# Nanobody substitutions against a class IV aminotransferase

The starting design was a nanobody (VHH) of 115 residues, set against a class IV aminotransferase from Candidatus Roizmanbacteria, or possibly one domain of that protein. All structures and effects on binding below are computed, and should be read as plausible estimates rather than measurements.

Target: MLYLNHHRHILEGTTSNFFTVIGGTLITPKGGILLGITRGVVIELAKKLIIPIIETDLLYSQIPLFDEAFITASNKEVMPVVEIDDQIVGNGKVGRITKRLMSAYTLLR

Starting design: QVQLVESGGGLVQAGGSLRLSCAASGFISSDDNMYWYRQAPGKEREWVAAILSKIRLIEYADSVKGRFTISRDNAKNTVYLQMNSLKPEDTAVYYCYVTNDDDYWGQGTQVTVSA

Structure prediction before any mutation:
Amino acid sequence: MLYLNHHRHILEGTTSNFFTVIGGTLITPKGGILLGITRGVVIELAKKLIIPIIETDLLYSQIPLFDEAFITASNKEVMPVVEIDDQIVGNGKVGRITKRLMSAYTLLR
Amino acid sequence: QVQLVESGGGLVQAGGSLRLSCAASGFISSDDNMYWYRQAPGKEREWVAAILSKIRLIEYADSVKGRFTISRDNAKNTVYLQMNSLKPEDTAVYYCYVTNDDDYWGQGTQVTVSA
């Protein structure tokens, strides 16, 4: 479940932070959210792996452009999201950038 | 196949300006994301500026906001980085980067900012 602000910006999930990939760039919301520890770890992993990572607002209307999505939460690692409100994300499969981050996160632990 | 060639680097005094160019050969879609990265001696490579074409977003690292401008000329298949109010800490090798299904890096161009 994703929370939206008044401008229909995607903020975060119920117990998690949200990430998407658009055109090879990892994007996560920055405003009006709780910054989870796992979110911070994933951002630093992306920088280390030289995966472009930008913290900026995401609009609900942009979901058709998402190639990949995942959520992060304390002690839940990187969890892929392949569908949002009956909309398929990308091709409906776990994407390559998500897999890289899942693998990198696992090796940290 | 895409090949990227950066140019426009050099030595400049603090407060000065430089304009970097990144000429792409091969096919680049108007929807492809385009970036500038830099790497200072002994530091990790970091992004500087990005054009996220599909969502029409231009973003900058906090350290360069207000001083650097990224732009794109689709007719020339070229990305630019206008660098103003340069500081010694901007000294680095600057790399052009394009991603779609594959990652493409240029060879880099040196920028040196003297005090």

Residues are numbered sequentially along each chain, without an antibody numbering scheme.

The binder lay across the target's strands and adjoining loops. In CDR1, Asn33 hydrogen-bonded to target Thr25 and to the backbone of target Ile22 and Gly23, while Tyr35 met target Thr25 and Pro52. CDR2 covered target Ile22, Ile27, Ile54 and Thr56. In CDR3, Tyr97 rested on target Pro52 and Thr99 on target Gly24. The framework added Tyr37 and Trp105 against target Ile50, and Trp47 against target Ile54.

Each variant was made from the best design up to that point, called the parent, and compared with it. Substitutions are always in the binder.

## CDR1 and the surface around target Thr25

With p.Tyr35Ala, the binder was predicted to bind the target less well. Tyr35 had hydrogen-bonded to target Thr25 and packed against both it and target Pro52, whereas alanine made no stable contact. New contacts formed elsewhere, including a salt bridge from binder Asp62 to target Lys30, but apparently did not make up for the missing ring.

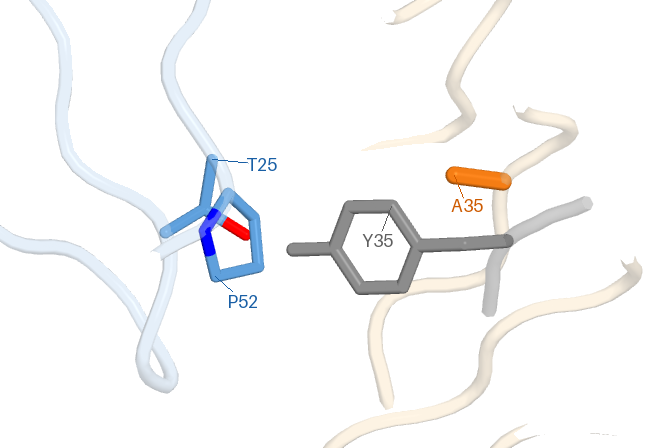
The p.Tyr35Ala substitution beside target Thr25 and Pro52, with the old side chain in gray, the new one in orange and target residues in blue. In every panel, a dashed line is a polar contact in that particular model; the text goes by what most predictions agree on, which may be fewer bonds.

Given p.Asn33Leu + p.Thr99His, the model expected greatly diminished binding. The variant could not be placed reliably on the target. Leucine cannot supply the side-chain hydrogen bonds of Asn33, and histidine is bulkier than the threonine that lay against target Gly24. Either change could have been responsible.

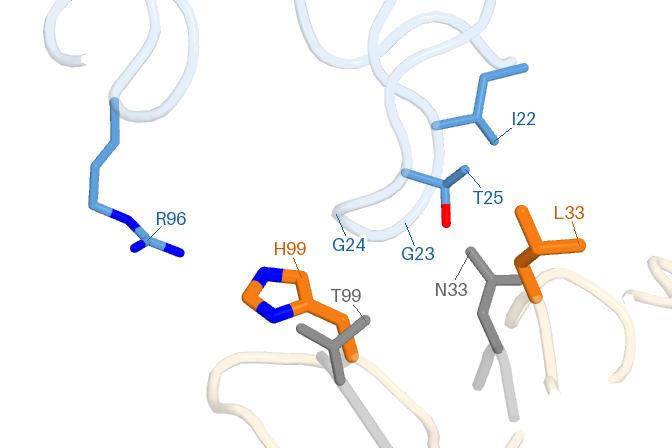
The p.Asn33Leu + p.Thr99His substitutions with target Ile22, Gly23, Gly24, Thr25 and Arg96.

The computed result for p.Asn33Leu + p.Leu52His was much weaker binding. Again no dependable binding pose emerged. Besides the loss of the Asn33 hydrogen bonds, a polar ring replaced the leucine that had packed on target Thr25, Ile27 and Ile54. The two variants sharing Leu33 cast suspicion on it, but it was never tested alone.

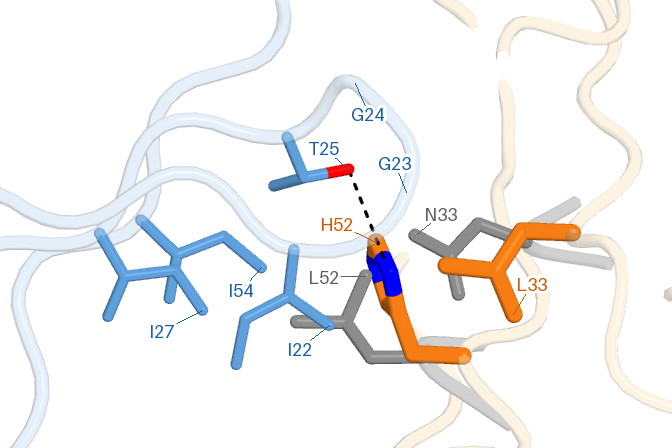
The p.Asn33Leu + p.Leu52His substitutions with target Ile22, Gly23, Thr25, Ile27 and Ile54.

## CDR3 and the contacts along the target's strands

Relative to the parent, p.Asp101Ile + p.Asp102Glu strengthened the predicted association. Ile101 only grazed target Arg96, as the aspartate had, and neither residue at binder position 102 held a contact. Elsewhere, binder Tyr35 gained packing on target Ile54, while binder Ile55 lost it on target Ile22. The effect may have been indirect, since the substituted residues' own contacts did not explain it. Both substitutions were carried forward.

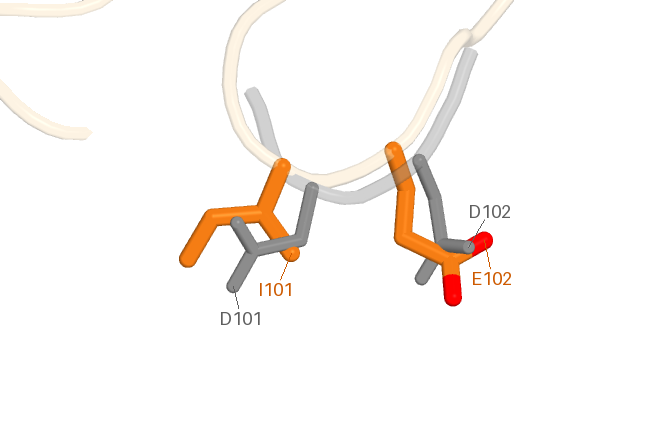
The p.Asp101Ile + p.Asp102Glu substitutions, with no target residue near enough to be drawn.

Carrying p.Tyr35Arg, the binder was predicted to be severely impaired in binding. Its position on the target became uncertain. The tyrosine ring had lain on target Thr25, Pro52 and Ile54, a largely nonpolar patch that probably offered little to offset the cost of burying a charged, flexible arginine.

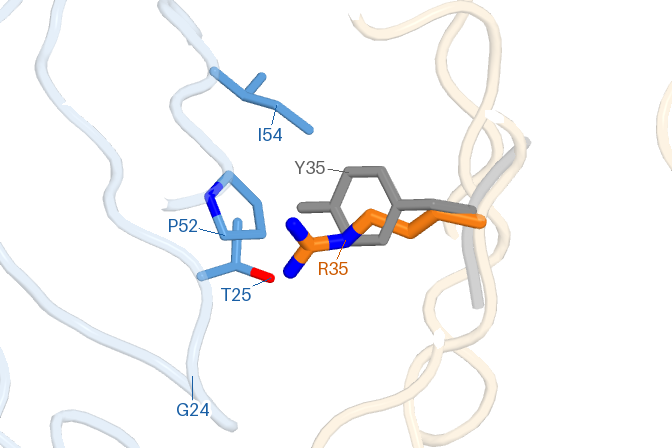
The p.Tyr35Arg variant laid onto the parent's pose, with target Gly24, Thr25, Pro52 and Ile54.

The p.Leu52Val + p.Leu57Tyr form was modelled to grip the target about as tightly as the parent. The shorter Val52 kept target Thr25 but no longer reached target Ile27 or Ile54, and Tyr57 packed on target Thr56 as leucine had. Binder Tyr35 and Trp47 also came away from target Ile54. The larger tyrosine may have offset these losses, though the contacts did not show how. The parent was retained.

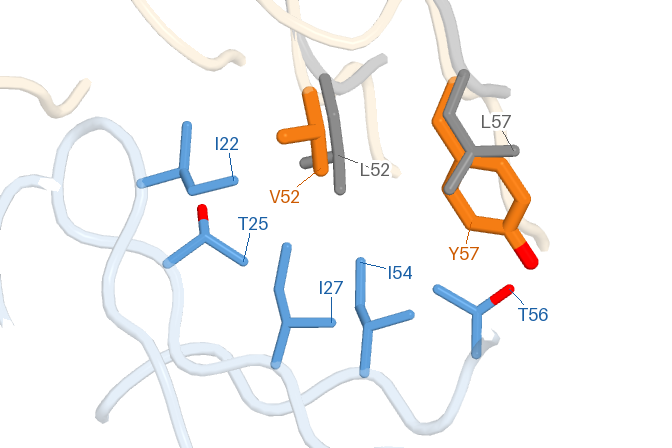
The p.Leu52Val + p.Leu57Tyr substitutions with target Thr25, Ile27, Ile54 and Thr56.

With p.Ile101Met, the binder was expected to bind about equally well. Isoleucine had only brushed target Arg96, and methionine made no lasting contact. Exchanging one nonpolar side chain for another at this outlying position seemed to matter little, and Ile101 stayed.

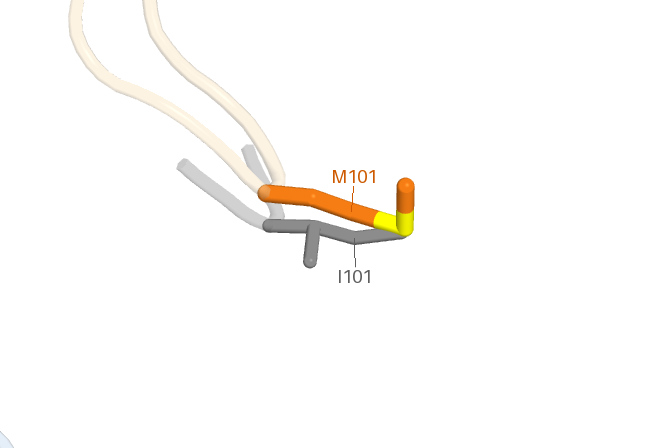
The p.Ile101Met substitution, with no target residue close enough to appear.

Given p.Tyr97Arg + p.Asp103Arg, the model expected diminished binding. Tyr97 had packed on target Pro52, but Arg97 merely skimmed target Ile50. Arg103 lost the aspartate's faint contact with target Arg96, whose charge it now shared. Binder Thr99 gained contacts with target Gly23, but Tyr35, Tyr37 and Trp47 each gave up an interaction along the target's stretch from Ile50 to Ile54. Lost ring packing and added positive charge were both plausible causes.

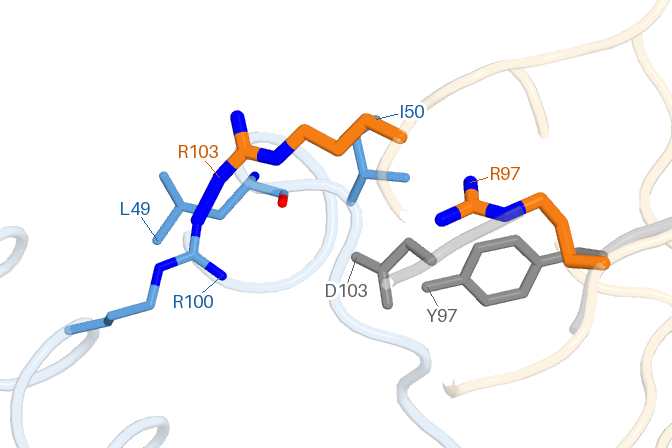
The p.Tyr97Arg + p.Asp103Arg substitutions, with the old binder laid onto the new pose, near target Leu49, Ile50 and Arg100.

## The face over target Gly24, Pro52 and Ile54

The computed result for p.Tyr35Phe was tighter binding. Phenylalanine gave up the hydrogen bond to target Thr25 but kept the packing on target Thr25, Pro52 and Ile54, and binder Asn100 gained contact with target Gly23. This suggested that the ring was the useful part of tyrosine. A partly buried hydroxyl can cost more in lost contact with water than its hydrogen bond repays. This variant became the parent.

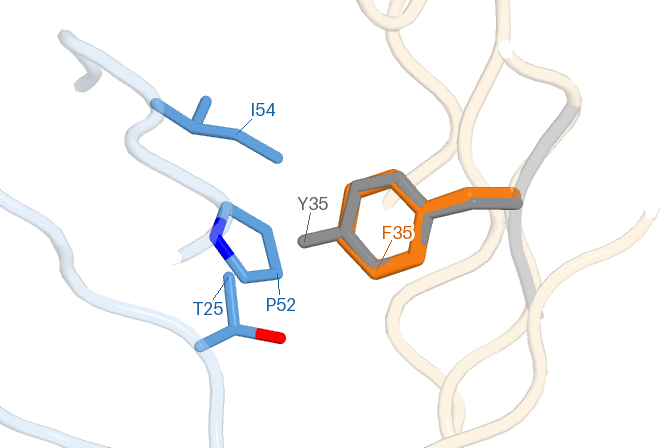
The p.Tyr35Phe substitution against target Thr25, Pro52 and Ile54.

Relative to that parent, p.Glu59Thr + p.Thr99Val strengthened the modelled association. Thr59 packed on target Ile54 as glutamate had, and Val99 took over threonine's place on target Gly24. Binder Asn100 lost its packing and backbone hydrogen bond with target Gly23. Removing a charge beside an isoleucine, and swapping a hydroxyl for a methyl, may each have made the same contacts cheaper to bury, but their shares could not be separated. Both were carried forward.

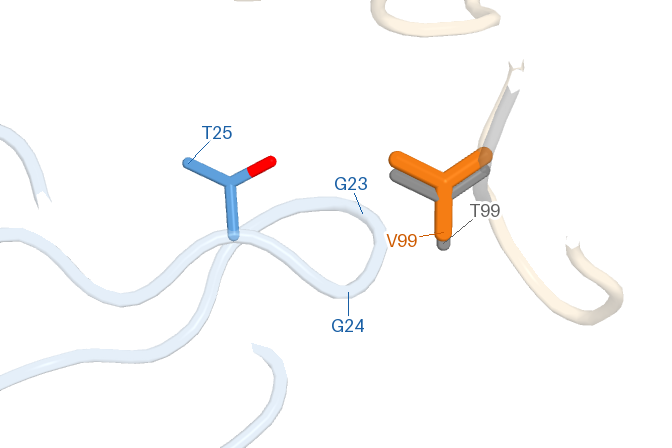
The p.Thr99Val substitution with target Gly23, Gly24 and Thr25.

Carrying p.Phe35Gln + p.Ile55Gly, the binder was predicted to be badly impaired in binding. The model could not settle on a pose. Glutamine put a polar amide where the ring had covered target Thr25, Pro52 and Ile54. Glycine removed light contacts with target Ile22, Ile27, Gln62 and Leu65, and may have loosened CDR2. The first change fitted the emerging preference for a ring, although the second could also have contributed.

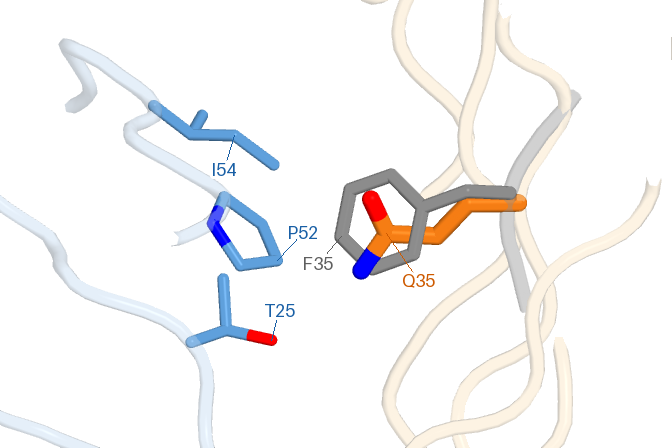
The p.Phe35Gln substitution, with the variant laid onto the parent's pose, beside target Thr25, Pro52 and Ile54.

The p.Asn100Val form was predicted to grip the target far less tightly. Asn100 had only light contact with target Gly23 and Gly24, valine had none that persisted, and binder Tyr37 lost its packing on target Ile50. These changes seemed small for such a drop. Asparagine readily adopts backbone shapes that branched valine resists, so an altered CDR3 turn was one possible explanation.

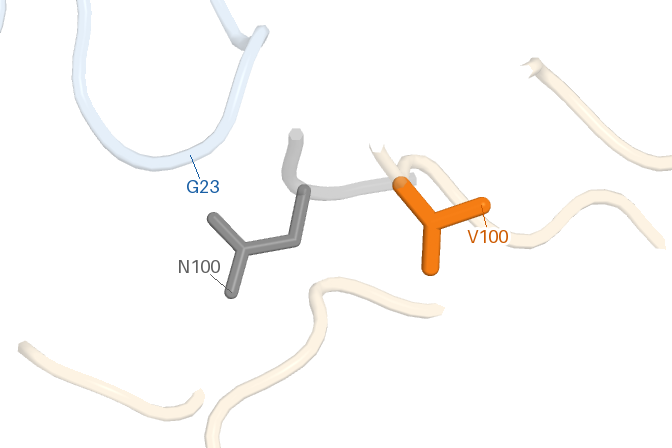
The p.Asn100Val substitution near target Gly23.

With p.Leu52Ala + p.Thr59Met, the binder was expected to bind much worse. No trustworthy pose was found. Alanine was probably too short to replace leucine on target Thr25, Ile27 and Ile54, and methionine may have crowded the spot where Thr59 met target Ile54. Valine had been tolerated at binder position 52 alongside Tyr57, so some shortening was possible, and this pair did not isolate the cause.

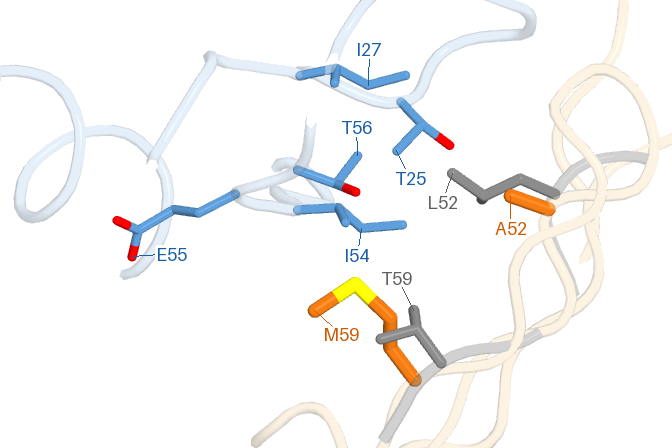
The p.Leu52Ala + p.Thr59Met substitutions with target Thr25, Ile27, Ile54 and Thr56.

Given p.Phe35Leu, the model expected sharply diminished binding. Leucine made only glancing contact with target Thr25, Pro52 and Ile54, where phenylalanine had packed. Binder Tyr37 left target Ile50, Leu57 left target Thr56, and Trp47 lost its hydrogen bond to the backbone of target Ile53. A new salt bridge from binder Lys54 to target Asp67 came with an unfavorable approach between binder Glu44 and target Glu44. Nonpolar character alone was apparently insufficient without the ring's breadth.

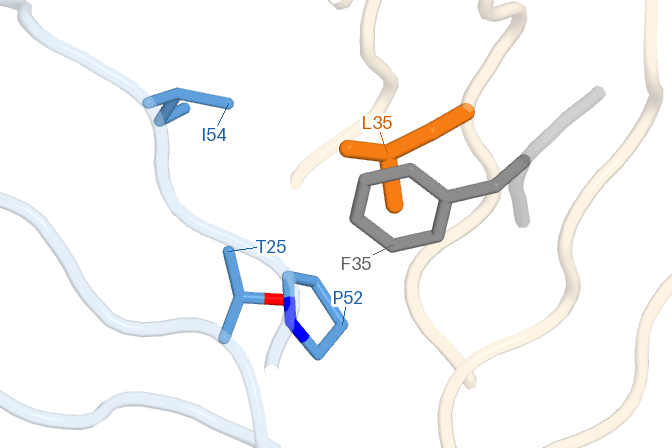
The p.Phe35Leu substitution against target Thr25, Pro52 and Ile54.

## The CDR2 tip and the contact with target Pro52

The computed result for p.Lys54Phe + p.Ile55Tyr was far weaker binding. The variant had no well-defined placement. In the parent, binder Lys54 packed on target Ile22 and Leu65, and Ile55 lightly touched the same area. Adjacent rigid rings may have been too much for this turn, or the lysine's charge, near target Asp67, may have been missed.

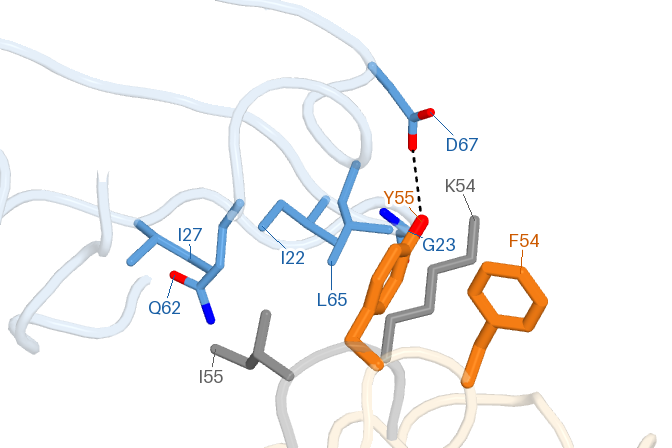
The p.Lys54Phe + p.Ile55Tyr substitutions with target Ile22, Ile27, Gln62, Leu65 and Asp67.

Relative to the parent, p.Lys54Tyr + p.Tyr97Ser greatly weakened the predicted association. The pose was again unreliable. A ring replaced the flexible lysine on target Ile22 and Leu65, while serine was probably too small to cover target Pro52 as Tyr97 had. With separate parts of the interface changed at once, neither could be singled out.

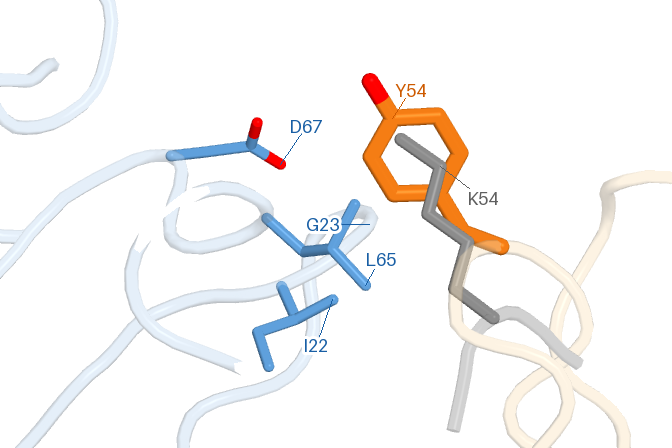
The p.Lys54Tyr substitution with target Ile22, Gly23, Leu65 and Asp67.

Carrying p.Phe35Met + p.Tyr97His, the binder was modelled as strongly impaired in binding. His97 still packed on target Pro52, but Met35 only grazed the patch that phenylalanine had covered. Binder Ile55 pressed closer to target Ile22, Gln62 and Leu65, while Tyr37, Trp47 and Thr59 lost interactions with target Ile50, Ile53 and Ile54, respectively. The resemblance to p.Phe35Leu pointed toward position 35, without clearing the histidine.

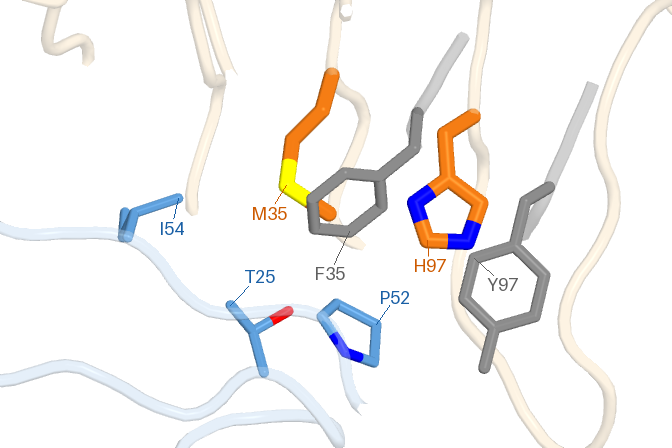
The p.Phe35Met + p.Tyr97His substitutions with target Thr25, Pro52 and Ile54.

The p.Lys54Trp + p.Ile55Met form was predicted to grip the target less tightly. Trp54 kept the lysine's packing on target Ile22 and Leu65, and Met55 packed on target Ile22 and Ile27, which isoleucine had only brushed. Binder Leu52, however, lost target Ile27. A large ring could thus be accommodated at position 54, but the added bulk may have displaced useful packing nearby.

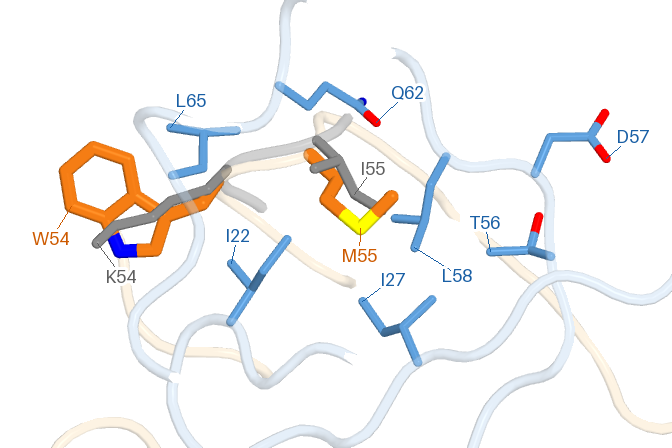
The p.Lys54Trp + p.Ile55Met substitutions with target Ile22, Ile27, Gln62 and Leu65.

With p.Tyr97Trp, the binder was expected to bind far worse. Tryptophan made only marginal contact with target Pro52, on which tyrosine had packed. Binder Val99 moved onto that proline, and Tyr37 lost target Ile50. The larger ring probably fitted poorly, suggesting that shape mattered here as well as aromatic character.

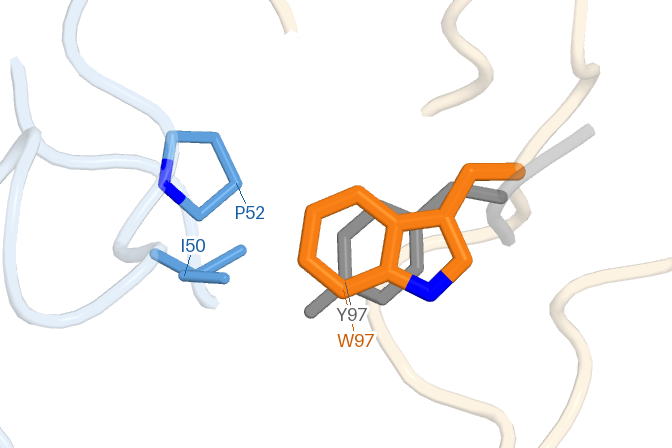
The p.Tyr97Trp substitution with target Ile50 and Pro52.

## The resulting complex

The best design carried p.Tyr35Phe + p.Glu59Thr + p.Thr99Val + p.Asp101Ile + p.Asp102Glu. It was predicted to bind far better than the starting design, and its interface was modelled with confidence.

Final design: QVQLVESGGGLVQAGGSLRLSCAASGFISSDDNMFWYRQAPGKEREWVAAILSKIRLITYADSVKGRFTISRDNAKNTVYLQMNSLKPEDTAVYYCYVVNIEDYWGQGTQVTVSA

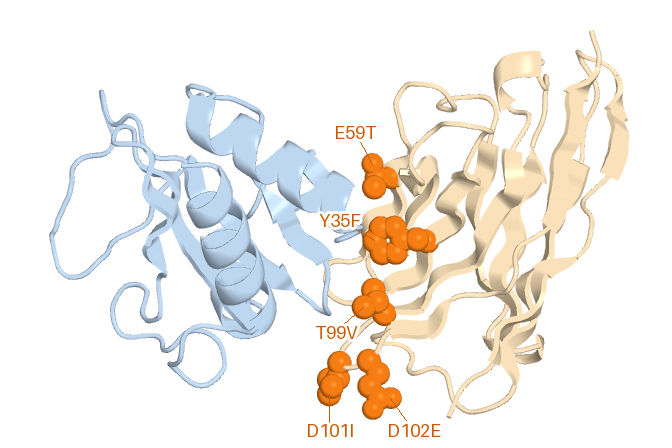
The whole final complex, with the target in pale blue, the binder in pale orange and the side chains that differ from the start as orange spheres.

## What the target wants from a binder

The predictions favored close, mostly nonpolar packing over target Thr25, Pro52 and Ile54. The clearest preference was for phenylalanine at binder position 35, followed by tyrosine, with small, aliphatic or charged replacements faring poorly. Tyr97 was the preferred second ring on target Pro52, and enlarging it to tryptophan was costly. Framework Tyr37, Trp47 and Trp105 extended this surface, and every variant reported to lose the contact between binder Tyr37 and target Ile50 had weaker predicted binding.

Around that center, the predictions favored compact, uncharged Thr59 and Val99, tested as a pair, and the retention of Asn100 despite its scant contacts. Paired substitutions gave less direct support for keeping the hydrogen bonds of Asn33, an aliphatic side chain larger than alanine at position 52, and Lys54 with Ile55 at the CDR2 tip. Ile101 with Glu102 helped for reasons that remained unclear. The main things to avoid, according to the predictions, were losing either central ring, placing charge on the nonpolar patch, and adding bulk at the CDR2 tip.